Designing a minibinder against an actinomycete thioredoxin

Our starting design is a largely helical, 92-residue minibinder, modelled against helices and strands of a thioredoxin from Actinomycetes. Every structure here is computed, and every gain, loss or lack of change is a calculated estimate rather than a measurement.

The target: MATTELTADTIQKTITENDIVLVDFWADWCGPCKRFGPIFEQSSESHPDVVHAKVDTEAEQQLAAELQITSIPTLMAFREGILVFNQAGALPAPALEQVVDAVKALDMDDVRAQIAAAGAAQS

The starting binder: QLNAAVMGILDRLYGSPNGTMARFVARLLAHVIAKDYAEARGLELSEEEFERLVDEVAREAREELRRRGRRRSARAFIQLVYRFLREYFRRQ

Modelled complex:
Amino acid sequence: MATTELTADTIQKTITENDIVLVDFWADWCGPCKRFGPIFEQSSESHPDVVHAKVDTEAEQQLAAELQITSIPTLMAFREGILVFNQAGALPAPALEQVVDAVKALDMDDVRAQIAAAGAAQS
Amino acid sequence: QLNAAVMGILDRLYGSPNGTMARFVARLLAHVIAKDYAEARGLELSEEEFERLVDEVAREAREELRRRGRRRSARAFIQLVYRFLREYFRRQ
């Protein structure tokens, strides 16, 4: 699956409606982003079961600020609507593959149980 | 170990150093919690009612967390979301 562009208006729906979403925050002026872009695109072809999305931080400055994006590229991963990975820096292809594998291997029942346990604590 | 790392990431993002939590990030987490909460209790809401509930709970939890004047955390936000969900459904 090819990568898709997201905006502030579309990002929440994409994250809530898909099991695994990776988001590459980038800009045209960013040299390391140009190196990471092809790696991210190749990953999208190798993992059609994972949504690979891109946010242009120049076009979406408010969204980037709200997410505290201070360095690009930044990669975020969401699984079942939960942010499970957040790292700045251009990843080489083997590292990106490890991220995808780790996200797929998460025990999401346990993650959700941990969230529920936090909510059960006396307020 | 992986679950501990996830909670650490959530605390950093949802507990902004400048005292604000991004509106859409808070809503996204509230959406997950509200869906699980309703399913576990067999509560049925129309899509419109559910979206309104999520918006209200996320907003109220963010406002209460800000009002407390403490460093925000995902754990504190989660507790508030559950509190407001319990209060909402108790009134039904």

The binder's first helix lays Val6, Ile9 and Leu13 along the target strand from Leu83 to Phe85. From its second helix, Phe24 and Leu28 cover a greasy patch that includes target Ile11, Ile15, Leu67 and Phe78, while Asp36 forms a salt bridge with target Arg112. Its fourth helix rests against the target's C-terminal helix. We compare each variant with the baseline, the best design so far.

1. We begin with T20S, at a loop threonine that has no lasting contact with the target. Predicted binding is essentially unchanged, so we keep the baseline. Serine finds no steady partner either, and the threonine's methyl group seems dispensable. Elsewhere, a backbone hydrogen bond from binder Leu13 to target Gln68 disappears.

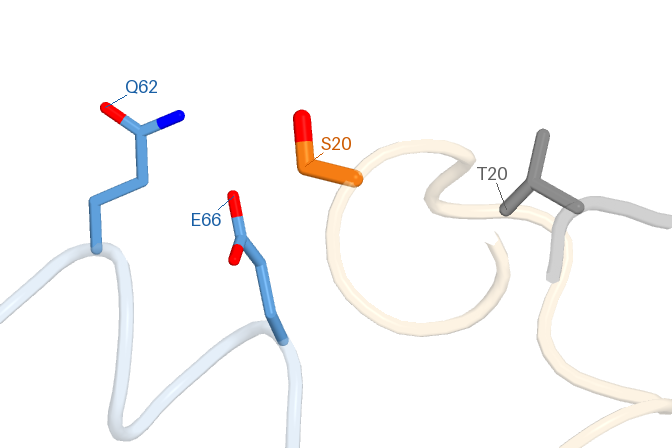
T20S near target Gln62 and Glu66, with the old binder laid onto the new pose; the old side chain is gray, the new one orange and target residues blue. In every panel, a dashed line is a polar contact in that particular model; the text follows the consensus of the predictions, so the two can differ.

2. Y82N replaces a fourth-helix tyrosine that lies against target Ala116 and Gly119. This variant is predicted to bind more weakly and is set aside. Asparagine still meets Gly119 but misses Ala116, and binder Leu13 loses its bond to target Gln68. A broad ring probably covers these small residues better than a short amide does.

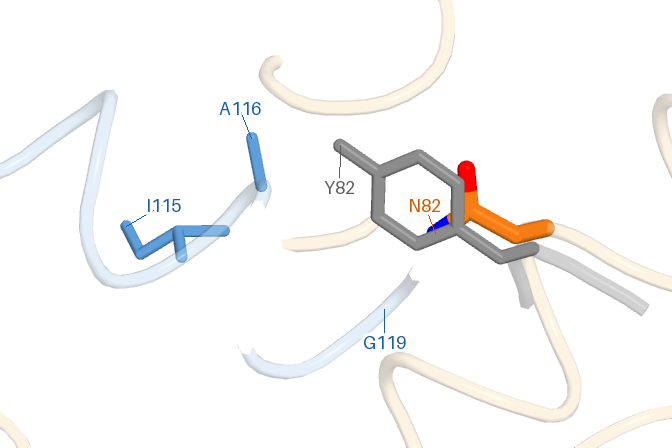
Y82N with target Ile115, Ala116 and Gly119.

3. In the first helix, R12Q changes an arginine that only grazes target Gln68. The variant is predicted to bind about as well, and the baseline stays. Glutamine is just as marginal a contact, which suggests that the positive charge contributes little.

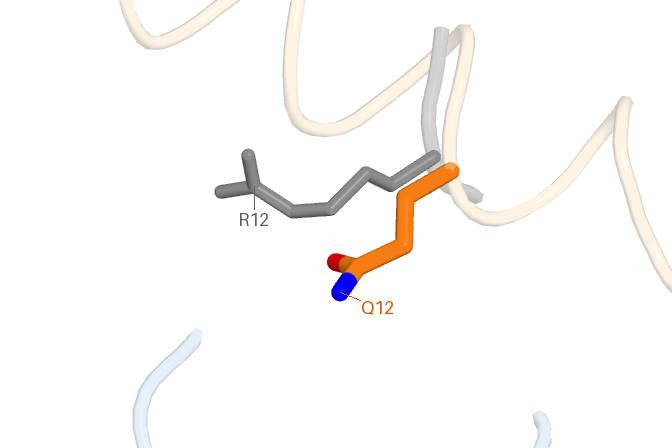
R12Q, with no target residue close enough to draw.

4. Next is I33M, where the second helix presses an isoleucine against target Ile115. We see no real shift in predicted binding and do not adopt it. Methionine keeps that contact, although several hydrogen bonds elsewhere break and another forms. A different nonpolar side chain can apparently do the same job.

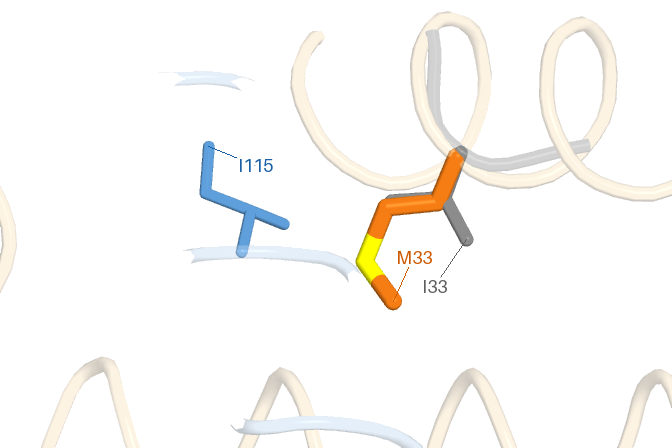
I33M against target Ile115.

5. I33K exchanges that same isoleucine, the neighbor of target Ile115, for lysine. The variant is predicted to bind far more weakly, and we drop it. No reliable bound arrangement emerges, so we cannot read new contacts. Since methionine is tolerated, the likely problem is placing a charge against a hydrocarbon surface.

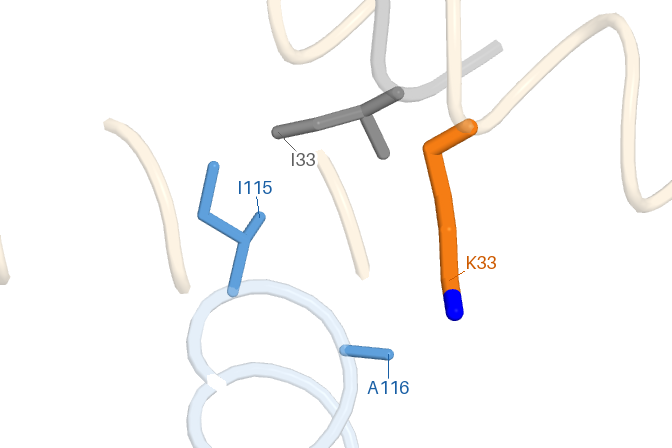
I33K with target Ile115 and Ala116, the variant laid onto the earlier design's pose.

6. One helical turn back, L29A shortens a leucine that just brushes target Ile115. The result is predicted to bind much more weakly and is discarded. Alanine has no stable target contact, and the salt bridge from binder Asp36 to target Arg112 is gone. Leucine may support the binder's own core and so hold this helix in position.

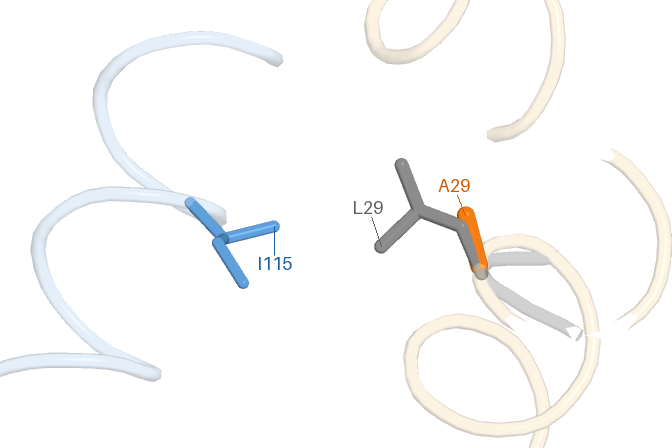
L29A near target Ile115.

7. E60L takes us to the third helix and a glutamate with no persistent target contact. This variant is predicted to bind more tightly and becomes the baseline. Leucine does not engage the target either, and binder Leu13 loses its bond to target Gln68, so the contacts do not explain the gain. An effect on the binder's own fold is possible.

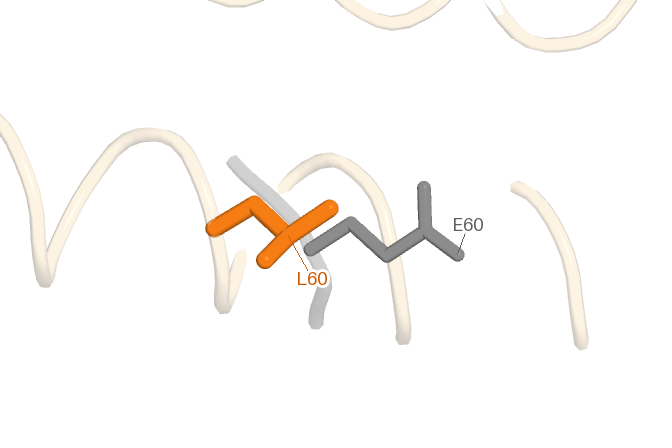
E60L, with no target residue near enough to show.

8. V25H alters a second-helix valine that rests on target Leu83. With it, the binder is predicted to bind more tightly, and we carry it forward alongside E60L. Histidine keeps Leu83 and reaches target Met76 and Phe78. Binder Met7 also meets target Ile115, and binder Arg23 gains a backbone hydrogen bond with target Glu66, while a few contacts lapse. The larger ring plausibly fills space that valine leaves open.

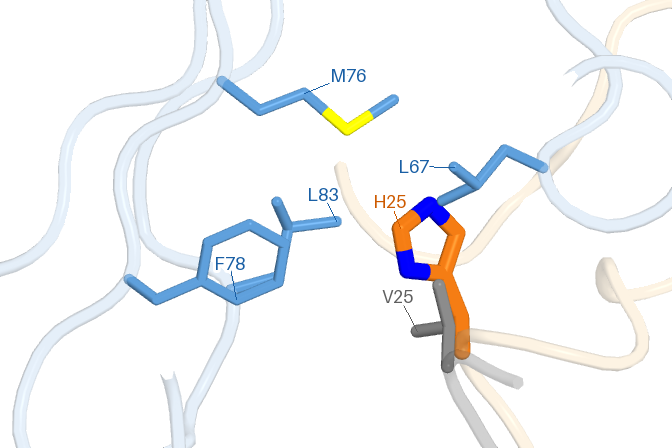
V25H among target Leu67, Met76, Phe78 and Leu83.

9. Next door, F24L replaces a ring spanning target Ile11, Ile15, Leu63, Glu66, Leu67 and Phe78, at a position whose backbone also bonds to Glu66. Predicted binding is about the same, and phenylalanine stays. Leucine touches only target Ile11, Gln12 and Leu67, and the backbone bond goes. Binder His25 picks up target Leu67, so neighbors may compensate for the smaller footprint.

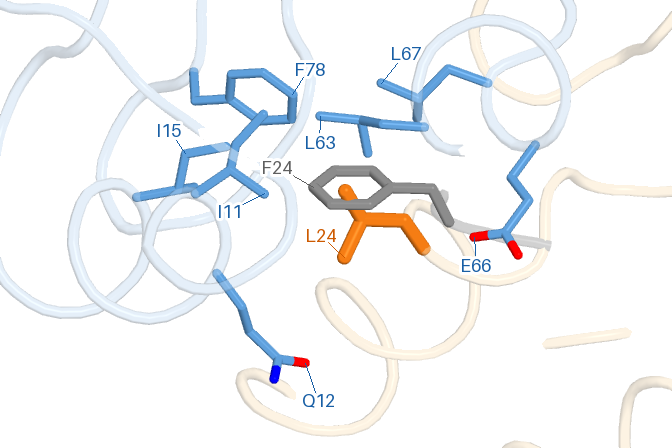
F24L with target Ile11, Gln12, Ile15, Leu63, Glu66, Leu67 and Phe78.

10. I9Y changes a first-helix isoleucine that, in the current baseline, no longer holds a steady target contact. The prediction hardly moves, so the baseline stands. Tyrosine lies against target Val84 and hydrogen-bonds to its backbone, but binder Met7 leaves target Ile115. The gain and the loss may cancel.

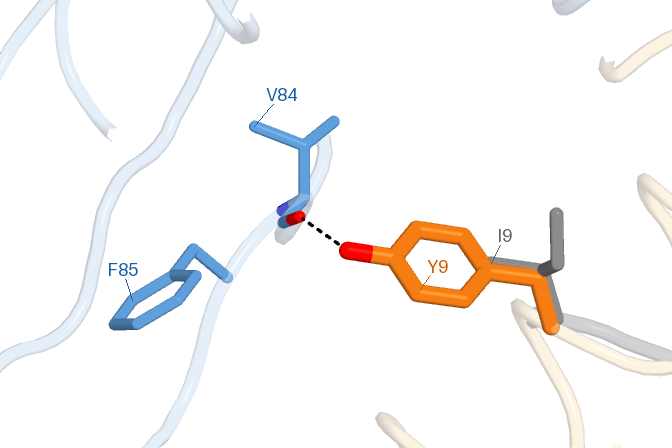
I9Y beside target Val84 and Phe85.

11. Now we pair Y14F with R27L. Tyr14, in the first helix, leans on target Leu83 and hydrogen-bonds to its backbone; Arg27, in the second, lies against target Gln12 and hydrogen-bonds to it. The pair is predicted to bind far more weakly, and neither mutation is kept. Phe14 has no steady contact, Leu27 scarcely reaches Gln12, and the first helix loses contacts with target Gln114 and Ile115. Both mutations remove hydrogen-bonding groups, a plausible cause, but we cannot divide the blame.

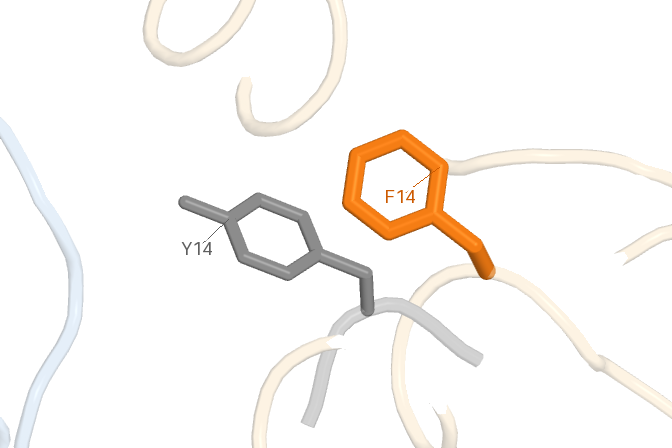
Y14F, with the old binder laid onto the new pose and no target residue close enough to draw.

12. N18D and H31R also come together. The loop residue Asn18 skims target Gln68, and His31, in the second helix, sits against target Thr16. This variant is predicted to bind much as before, and we leave it behind. Aspartate stays peripheral, while arginine keeps Thr16 and adds target Gln12. These polar surroundings seem to accommodate the new charges without rewarding them.

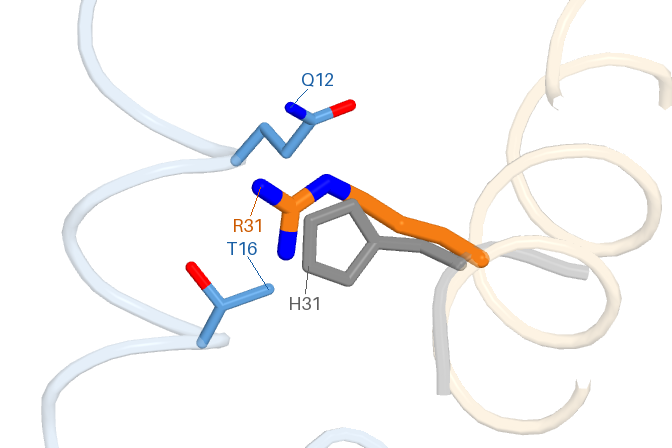
H31R with target Gln12 and Thr16.

13. Here we combine the loop mutations G15F and T20S. Gly15 has no regular target contact, while Thr20 now makes a backbone hydrogen bond to target Gln68. The combination is predicted to bind more tightly, and both join the baseline. Yet Phe15 finds no steady partner, Ser20 only grazes Gln68, and the backbone bonds to target Glu66 vanish, although binder His25 gains target Leu67. The contacts offer no clear explanation. Replacing glycine might stiffen the loop, but G15F is never tested alone, and T20S was neutral on a different baseline.

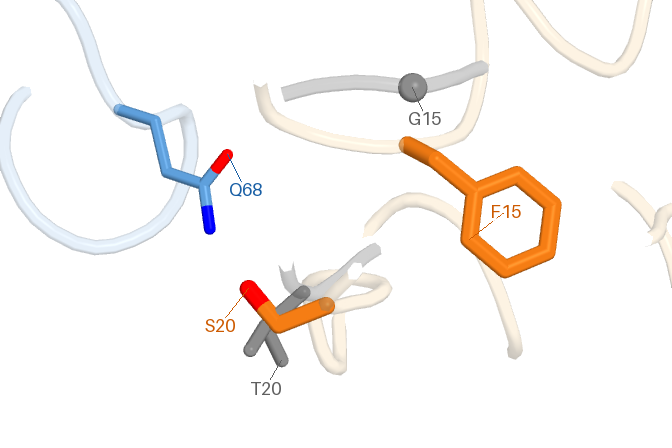
T20S and G15F with target Gln68.

14. In the fourth helix, Q79R replaces a glutamine that rests against target Gln122. Binding is predicted to be comparable, and we retain glutamine. Arginine instead hydrogen-bonds to the backbone of target Ala121. This end of the target may be too exposed or mobile for the exchange to matter.

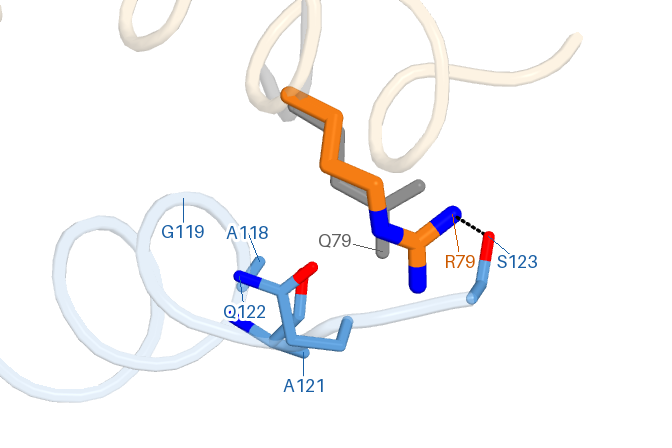
Q79R with target Ala118, Gly119, Ala121, Gln122 and Ser123.

15. We return to F24L, with the ring now covering target Ile11, Ile15, Leu63 and Leu67. Again predicted binding holds level, and the baseline is unchanged. Leucine meets target Ile11, Gln12 and Leu67, while binder His25 regains target Leu83. The patch appears to accept either hydrophobic side chain.

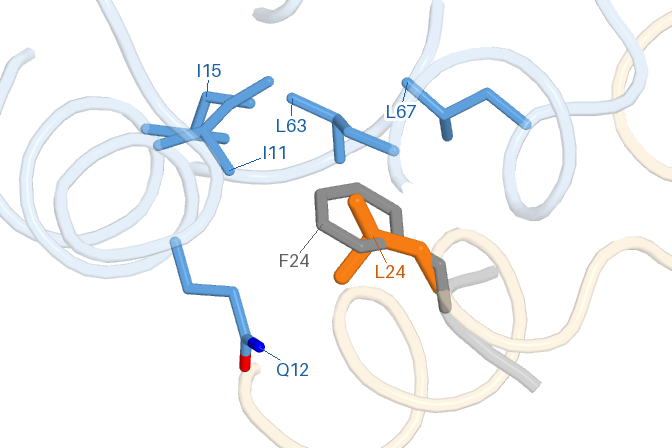
F24L with target Ile11, Gln12, Ile15, Leu63 and Leu67.

16. Y14R replaces the tyrosine that touches target Leu83 and hydrogen-bonds to its backbone. This variant is predicted to bind far more weakly and is not kept. Arg14 makes a backbone hydrogen bond to target Gln68 but leaves Leu83, and binder Val6 and Met7 lose contacts with the target's C-terminal helix. Both variants lacking Tyr14 disturb the first helix, suggesting that the ring and hydroxyl together anchor it.

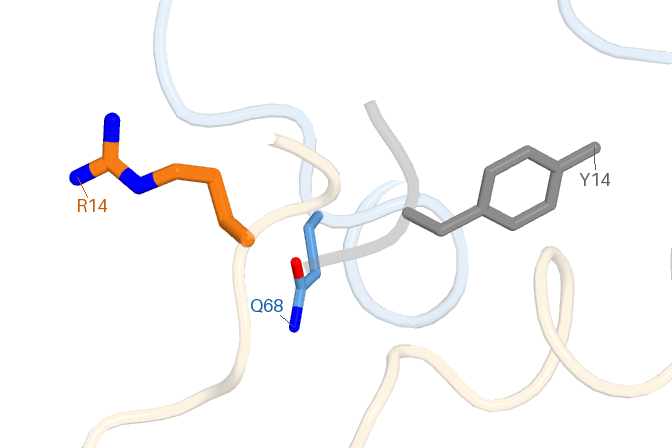
Y14R with target Gln68, the old binder laid onto the new pose.

The best design overall is variant 13, carrying G15F, T20S, V25H and E60L. It is predicted to bind far more tightly than the starting design, and its interface is modelled with confidence.

Its sequence: QLNAAVMGILDRLYFSPNGSMARFHARLLAHVIAKDYAEARGLELSEEEFERLVDEVARLAREELRRRGRRRSARAFIQLVYRFLREYFRRQ

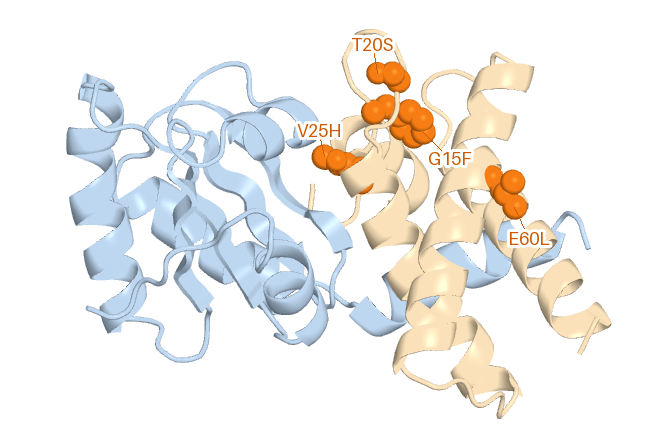
The final complex, with the target pale blue, the binder pale orange and side chains that differ from the start as orange spheres.

So what does this target want? The predictions favor nonpolar cover for target Ile115, supplied by binder Met7, Leu10, Ile33 and Ile78, with methionine also acceptable at 33. They favor hydrophobic side chains at binder positions 24 and 28 over the patch around target Ile15 and Leu67, with either phenylalanine or leucine at 24. Histidine is preferred to valine at 25, although its main partner in the final model is target Leu67.

Along the target's Leu83 strand, the predictions favor binder Tyr14, bonded to the backbone, with Leu13 beside it. They also favor keeping Leu29 and the ring of Tyr82, and adding Leu60 and the Phe15–Ser20 pair, whose benefits the contacts leave unexplained. Binder Arg27 and Asp36 provide polar links to target Gln12 and Arg112, though neither is tested alone.

The predictions argue against a charge at binder position 33, shrinking 29 or 82, and giving up Tyr14. The swaps tried at 9, 12, 18, 31 and 79 bring no predicted gain, even where they add a contact.